Mutating a minibinder against an Acidobacteriota plasmid stabilization protein

The target is a plasmid stabilization protein from unclassified Acidobacteriota, possibly just one domain of it: MNVSEPASLELTEAVRWYEERRPGWGSRLFDSVTDALTLIEAYSEIGSVRQGPFSARQFRVRGFPYVIVYRVRSDDIYVVAVAHTSRRPGYWSHRD

Starting binder: MSAEERRAYRRRFFRRLEEMVREKMEEFRRIRRAAAGAGVSAAALNRLSDELLYDIGETLINNPETVEAMIELGMSEAEMRRAIYRRIRENL

Computed backbone of the complex, before any changes:
């Protein structure tokens, strides 16, 4: 499983945002993301398929307003985004 | 923030919270209806419902608008959870 640089930055920024406001809440978000990634690695087809020029899937981060956007590639799973649900759908579509 | 401004902020936030709960509960009902239509057992429907309702409540407590409201209104996490889950129950 490979996490893209933009997705890694999104996660880091979200964790920082929560932690600054409520100590320990950034850790809760990080744990929920980690749980989601673990399930995706074990069951790569768990996420809902999005329509588009390439097969992207979404899987919800439980208890937080985020989704993991990922692609199943021939040799790995590629995490495209850690997306806040209020952002425009498909804003990440230009990412490799 | 003046007392008047704080009372106005409180009213606006809770109106917004009620909107968010309503939207989430509409989605909850759609998902539950689809599972029932697919022949999911009563026991499985209850488990799915419990998981979805818990996820909704925790997602709302962790929503940025809610996090900011707790700070601005001096509300504890427990107080805000009670307010959220009461509204969820009222929308069942």
């Amino acid at each position: 499983m490979n996490v893209s640089e933009p997705a890694s930055l999104e996660l880091t920024e979200a964790v920082r945002w929560y932690e600054e406001r409520r100590p320990g809440w950034g850790s809760r978000l990080f744990d929920s993301v980690t749980d989601a990634l673990t399930l995706i690695e074990a069951y790569s087809e768990i996420g809902s398929v999005r329509q588009g020029p390439f097969s992207a899937r979404q899987f919800r981060v439980r208890g937080f307003p985020y989704v993991i956007v990922y692609r199943v590639r021939s040799d790995d799973i590629y995490v495209v985004a850690v997306a806040h649900t209020s952002r425009r759908p498909g804003y990440w579509s230009h990412r490799d | 923030m003046s007392a008047e401004e704080r009372r106005a902020y409180r009213r606006r936030f809770f109106r917004r919270l009620e909107e968010m709960v309503r939207e989430k509960m509409e989605e909850f009902r759609r998902i539950r209806r689809a599972a029932a239509g697919a022949g999911v057992s009563a026991a499985a429907l209850n488990r799915l419902s419990d998981e979805l309702l818990y996820d909704i409540g925790e997602t709302l407590i962790n929503n940025p608008e809610t996090v900011e409201a707790m700070i601005e209104l001096g509300m504890s996490e427990a107080e805000m959870r009670r307010a959220i889950y009461r509204r969820i129950r009222e929308n069942l």

All structures and outcomes described here were predicted by a model, and none was measured in an experiment.

Step 1. T59D put a carboxylate in the binder's helix 3, where the threonine had rested against target P65. Predicted affinity was much lower, and the mutation was dropped. The model could not place the variant reliably. A likely reason is that aspartate must shed water to sit against a proline ring, which offers its charge nothing in return.

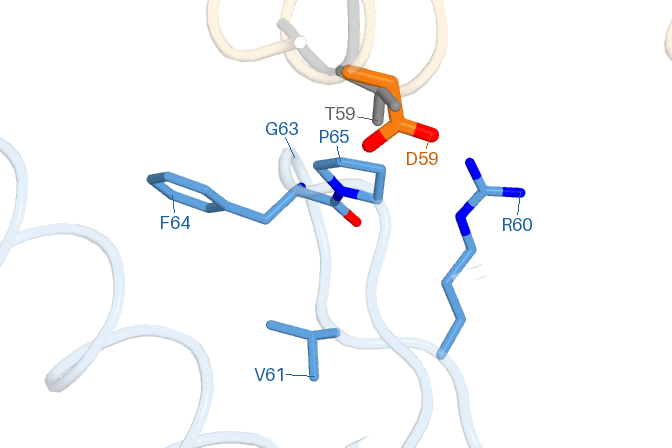
T59D overlaid on the earlier design's pose near target R60, G63, F64 and P65, with the old side chain gray, the new one orange and target residues blue. In every panel, a dashed line is a polar contact in that particular model; the text follows the consensus of the predictions, so the two can differ.

Step 2. N63H changed the binder loop between helices 3 and 4, where the asparagine had no consistent contact with the target. The variant was predicted to bind more tightly and became the best design so far. H63 only grazed target P65, but binder T59 gained a hydrogen bond to target R60. The benefit may have been indirect, with the loop settling helix 3 into a better position.

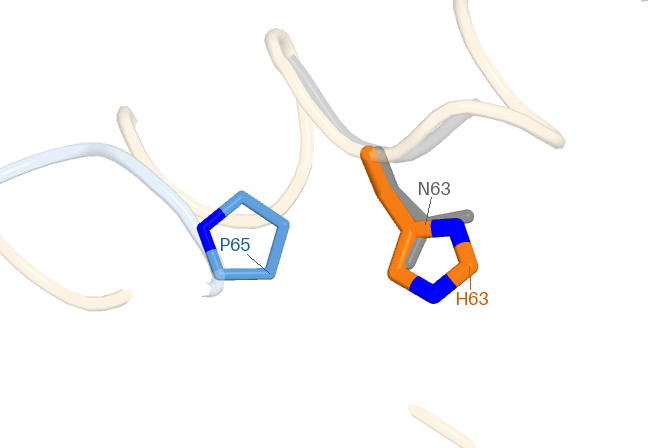
Binder mutation N63H and target P65.

Step 3. K24W replaced a lysine in binder helix 1 that sat close to the like-charged target R60. Predicted affinity was essentially unchanged, so the lysine stayed. The tryptophan lay against R60, but trading possible repulsion for an aromatic contact was apparently not enough here.

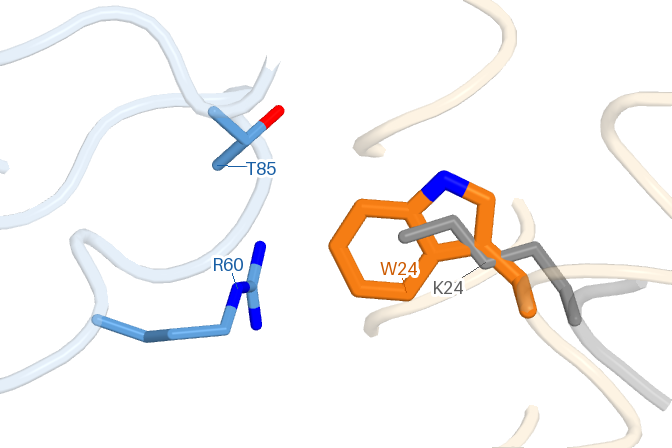
Binder mutation K24W with target R60 and T85.

Step 4. D55N+E58Q+P64A neutralized two acids in binder helix 3 and changed a proline in helix 4. D55 had formed a salt bridge with target R60 and a hydrogen bond to the backbone of target G63, E58 had brushed G63, and P64 had leaned on target W17. Predicted affinity fell sharply, and the set was discarded. No dependable binding geometry emerged. Losing the D55 charge is a plausible cause, though the three mutations cannot be separated.

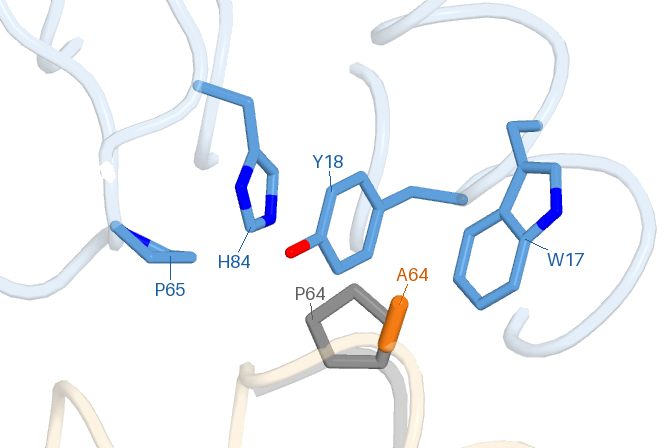
Binder mutation P64A with target W17, Y18, P65 and H84.

Step 5. E51Q+D55I+V67L also altered binder helices 3 and 4. E51 had been paired with target R62, D55 had held target R60 and the G63 backbone, and V67 had nestled among target W17, R21 and W25. This variant was predicted to bind far more weakly and was not kept. Its position on the target was uncertain. Two salt bridges were removed and the longer leucine may have crowded its site, so any of the three could have contributed.

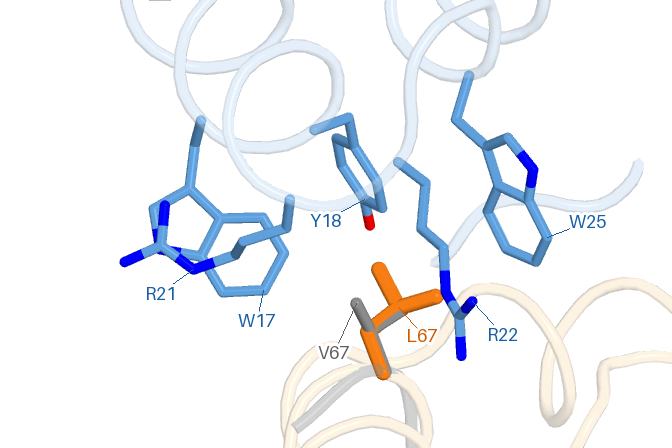
V67L overlaid on the earlier design's pose, among target W17, Y18, R21, R22 and W25.

Step 6. T59D was tried again, this time with H63 in the binder. In that background T59 hydrogen-bonded to target R60 and touched target F64 and P65. Predicted affinity again decreased steeply, and threonine was retained. The model settled on no clear complex. An aspartate near R60 might look attractive, but the cost of pressing a charge against two nonpolar rings probably outweighed any pairing.

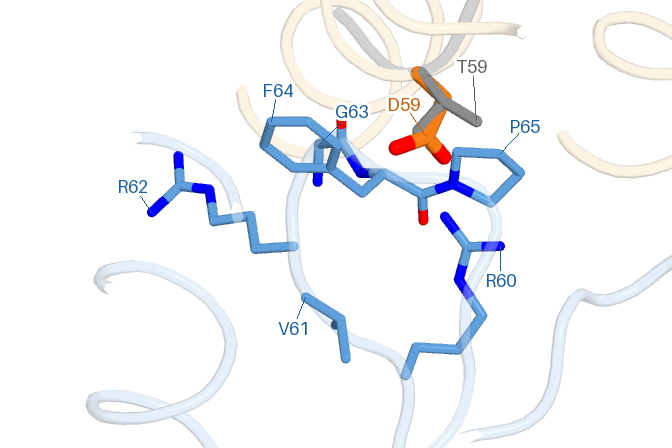
T59D overlaid on the earlier design's pose, beside target R60, G63, F64 and P65.

Step 7. E77M changed a glutamate in binder helix 5 that lay along target W25 and formed a salt bridge with target R28. Predicted affinity was lower, so the best design so far stood. Methionine kept the W25 contact and reached target R22, but it could not pair with R28. Between these arginines, charge appeared to be worth more than extra nonpolar surface.

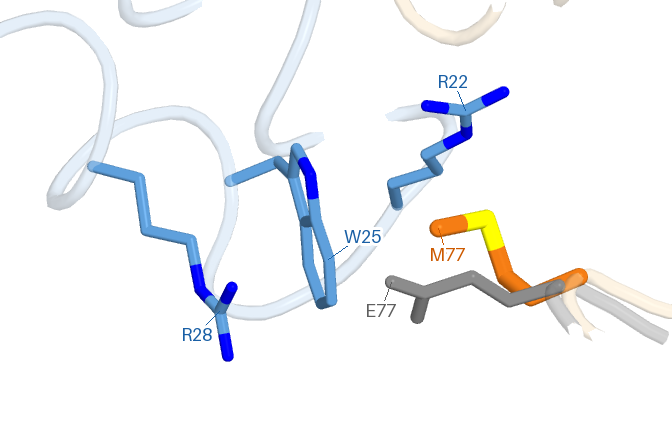
Binder mutation E77M with target R22, W25 and R28.

Step 8. E77W put a large aromatic in place of the same glutamate, the partner of target W25 and R28. The variant was predicted to bind much more weakly and was set aside. W77 touched only target R22. Binder N62 gained a hydrogen bond to W25, but binder V67 and M70 both lost contact with that residue, and binder T59 lost its hydrogen bond to target R60. Beyond removing the charge, the bulky ring seems to have shifted the interface, which could explain a larger loss than with methionine.

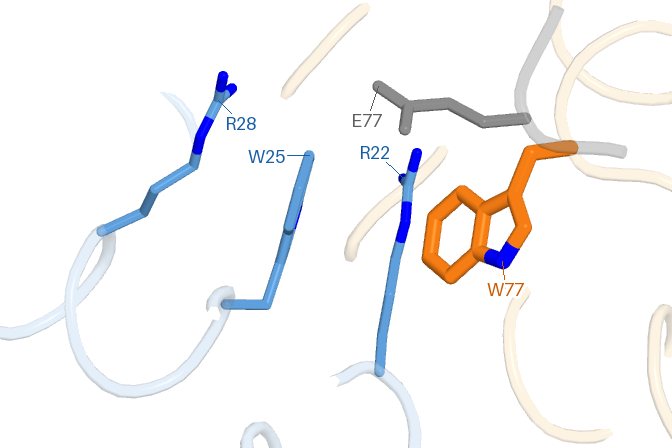
Binder mutation E77W with target R22, W25 and R28.

Step 9. E51R+D55T+E68D changed three binder acids. In helix 3, E51 had bridged to target R62, and D55 had engaged target R60 and the G63 backbone. In helix 4, E68 had touched target W17. A large decrease in predicted affinity ruled the set out, and the model found no convincing placement. Putting an arginine opposite R62 while removing the partner of R60 plausibly spoiled the charge match, although neither mutation was tested alone.

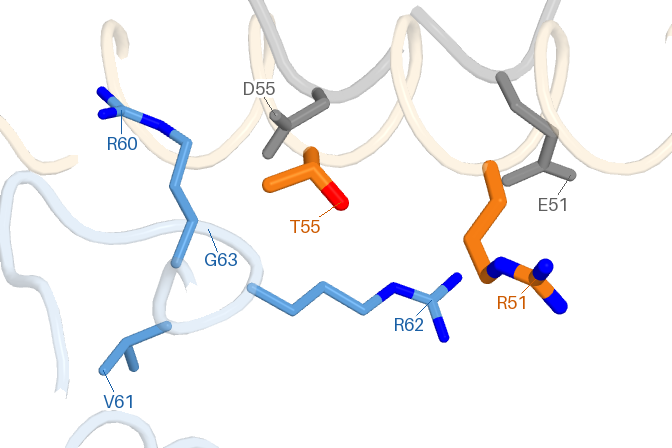
Binder mutations D55T and E51R with target R60, V61, R62 and G63.

Step 10. D55W changed only the binder aspartate that linked target R60 to the backbone of G63. Predicted affinity was far lower, and D55 stayed. The complex could not be modelled with confidence. Tryptophan can neither form the salt bridge nor accept a hydrogen bond as a carboxylate does, and it may also have been too large. This single mutation supported D55 as a suspect in steps 4, 5 and 9.

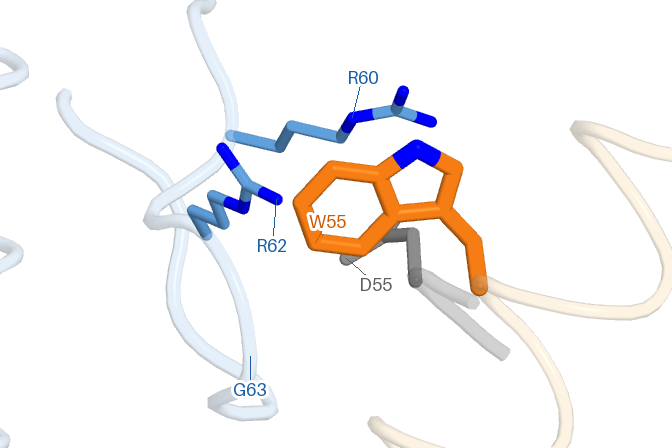
Binder mutation D55W with target R60, R62 and G63.

Step 11. V67A trimmed the helix 4 valine that sat among target W17, R21 and W25. The binder was then predicted to bind far more weakly, so valine was kept. No well-defined complex resulted. The two lost methyl groups had probably filled space between the tryptophan rings and the nonpolar stem of the arginine, which alanine was too short to do.

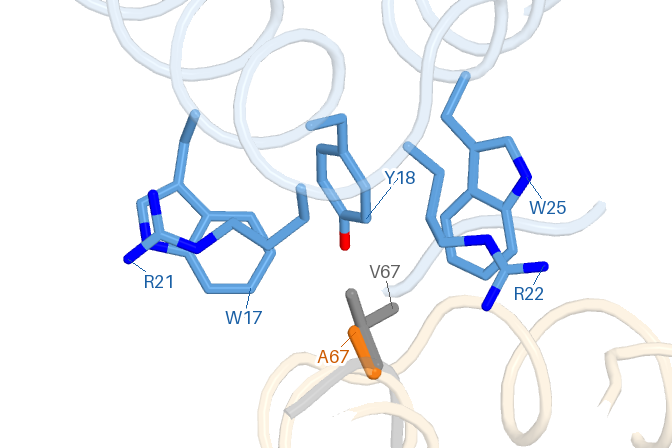
Binder mutation V67A with target W17, Y18, R21, R22 and W25.

Step 12. N62E lengthened and charged a residue at the end of binder helix 3. The asparagine had hydrogen-bonded to the backbone of target G63 and touched target F64, while its own backbone bonded to target Y18. Predicted affinity decreased greatly, and the mutation was rejected. The model was unsure where this variant would sit. Glutamate lacks the amide's hydrogen-bond donor and would bring a charge into aromatic surroundings, and either could account for the result.

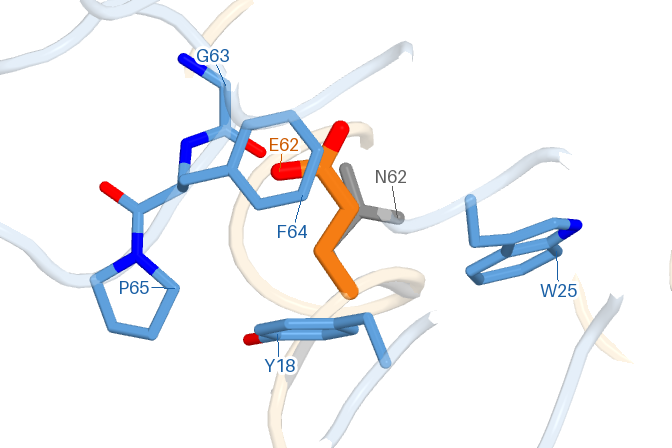
N62E overlaid on the earlier design's pose, with target Y18, W25, G63, F64 and P65.

Step 13. T59I swapped one beta-branched residue for another where the binder hydrogen-bonded to target R60 and met target F64 and P65. Predicted affinity stayed about level, and the design kept T59. Isoleucine gave up the R60 bond but fitted against target G63, F64 and P65, with a backbone-to-backbone hydrogen bond to G63. Together with the aspartate results, this suggested that a neutral, well-fitting side chain mattered more than the hydroxyl itself.

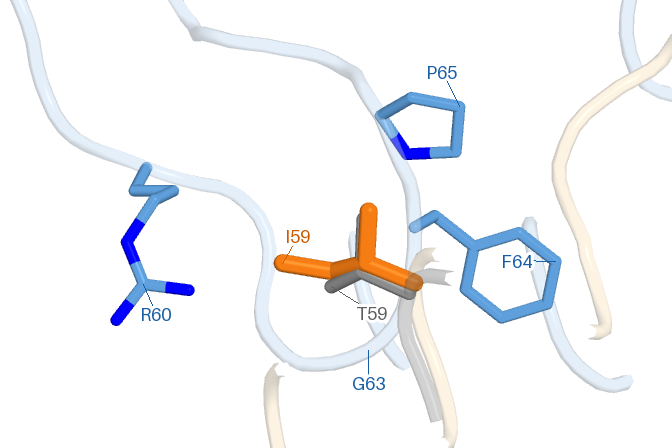
Binder mutation T59I with target R60, G63, F64 and P65.

Step 14. K24R+T59R+P64F enlarged residues in binder helices 1, 3 and 4. K24 had been near target R60, T59 had contacted target R60, F64 and P65, and P64 had rested on target W17. Predicted affinity was much lower, and none of the three was carried forward. The variant had no trustworthy docked position. Arginine at 59 could have repelled R60, and phenylalanine could have crowded W17, but their separate effects are unknown.

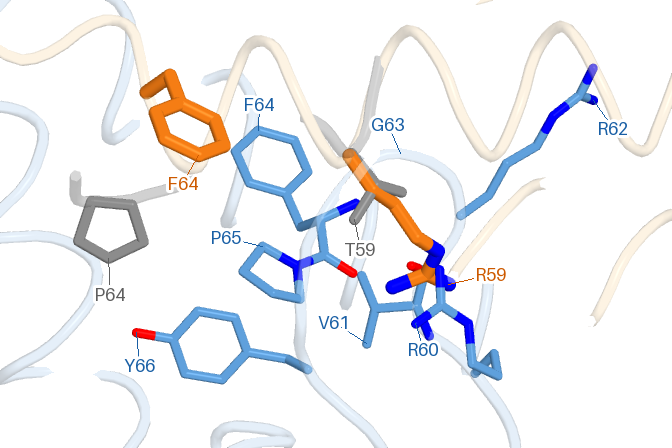
T59R and P64F overlaid on the earlier design's pose, near target R60, R62, G63, F64 and P65.

Step 15. Y54E replaced a tyrosine in binder helix 3 that made only a glancing contact with target R62. Predicted affinity increased, making this the best design so far, now with H63 and E54. The glutamate formed a salt bridge with R62. The gain probably came from placing another acid, alongside binder E51 and D55, opposite the target's positive R60 and R62.

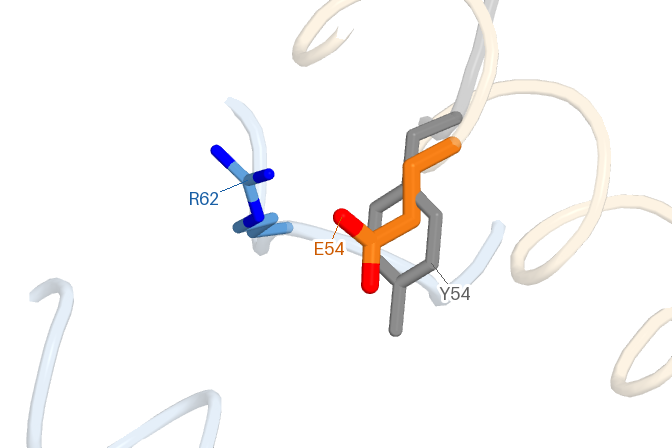
Binder mutation Y54E and target R62.

Step 16. E68D shortened an acid in binder helix 4, which by then touched target W17 and formed a salt bridge with target R21. There was no appreciable change in predicted affinity, and E68 remained. Aspartate kept the salt bridge and lost the W17 contact, suggesting that this contact contributed little.

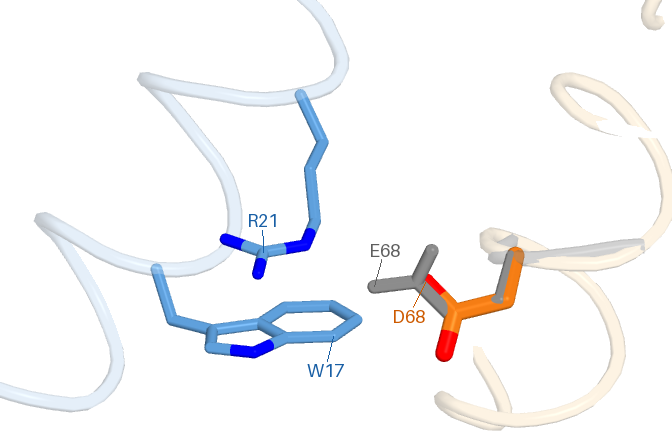
Binder mutation E68D with target W17 and R21.

Step 17. K24W+A44E+L52E changed binder helices 1, 2 and 3. K24 had still been close to target R60, while A44 and L52 had no persistent target contacts. The combination was predicted to bind more tightly and became the best design so far. W24 now lay against target P65 and T85, and neither new glutamate made a lasting contact. Binder F28 came to rest on target R60, and binder T59 gained a hydrogen bond to the target F64 backbone. Three binder contacts lapsed: E58 with target G63, V67 with W25, and E68 with W17. Closer packing of helix 1 and added negative charge facing an arginine-rich surface may both have helped. K24W alone had made no real difference in step 3, on an earlier background, so no single mutation can take the credit.

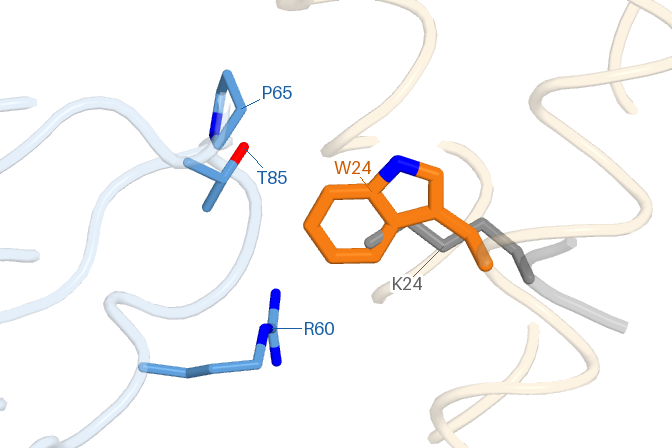
Binder mutation K24W with target R60, P65 and T85.

Step 18. D55Y put a tyrosine at the binder aspartate that paired with target R60, bonded to the G63 backbone and now also touched R62. Predicted affinity dropped heavily, and the aspartate was kept. The model gave no credible arrangement of the two chains. As with tryptophan, a bulky neutral ring was apparently no substitute for a compact carboxylate, even with a hydroxyl available for hydrogen bonding.

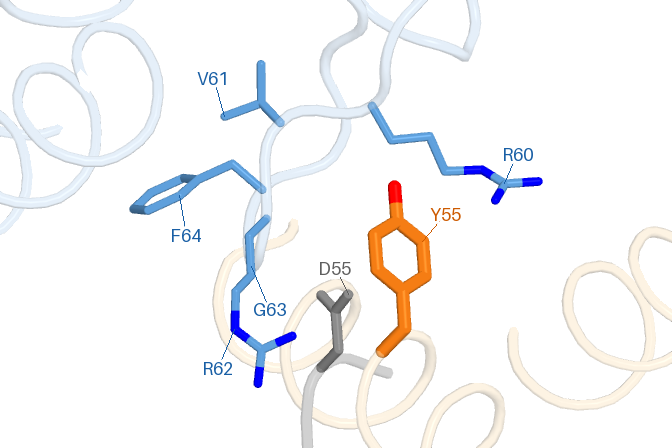
Binder mutation D55Y with target R60, R62, G63 and F64.

Step 19. F28L removed the aromatic ring in binder helix 1 that lay against target R60. The variant was predicted to bind more weakly, so F28 stayed. Leucine hardly reached R60, and binder I71 lost its contact with target R21. A phenyl ring can offer arginine a broad face and a cation–π attraction, and the loss of these is a reasonable explanation.

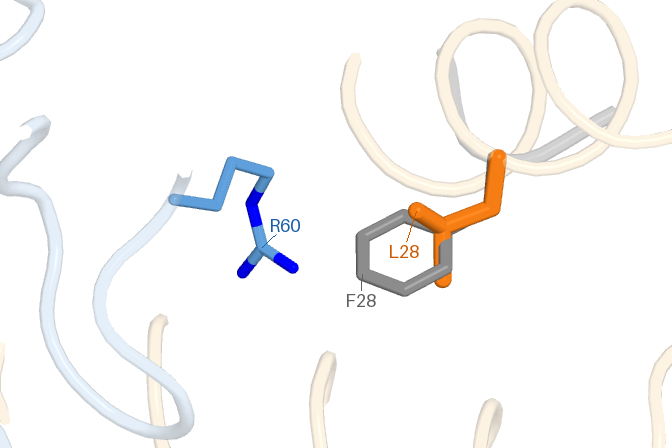
Binder mutation F28L and target R60.

The best design overall came from step 17. It carried K24W+A44E+L52E+Y54E+N63H, had a confidently modelled interface, and was predicted to bind much more tightly than the starting binder.

Final binder: MSAEERRAYRRRFFRRLEEMVREWMEEFRRIRRAAAGAGVSAAELNRLSDEELEDIGETLINHPETVEAMIELGMSEAEMRRAIYRRIRENL

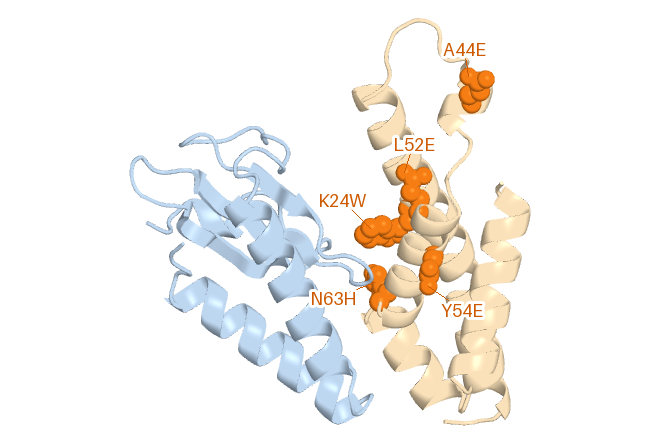
The whole final complex, with the target pale blue, the binder pale orange and side chains that differ from the start as orange spheres.

For this target, the predictions favor acids in binder helix 3 facing R60 and R62. Binder D55, which paired with R60 and bonded to the G63 backbone, looked especially important, since every variant replacing it had much lower predicted affinity. Binder E51 paired with R62, and glutamate was preferred to tyrosine at 54, although its salt bridge was not among the final model's main contacts. Binder 77 also favored an acid, which paired with target R28 early on and R22 in the end.

Along the target's G63–P65 loop, the predictions favor neutral binder residues: threonine or isoleucine at 59, asparagine at 62 and histidine at 63. The target's helical patch around W17, R21 and R22 was covered by binder P64, V67, M70 and I71, of which only V67 was tested alone and was preferred to alanine. Either acid served at binder 68. In helix 1, an aromatic at 28 suited target R60, while W24 against target P65 and T85 was favored only as part of a combination.

The predictions argue against aspartate at binder 59, glutamate at 62, smaller side chains at 28 or 67, and trading the acids at 55 or 77 for hydrophobic bulk. Added negative charge was favored opposite an arginine, but disfavored where it would press against the target's nonpolar rings.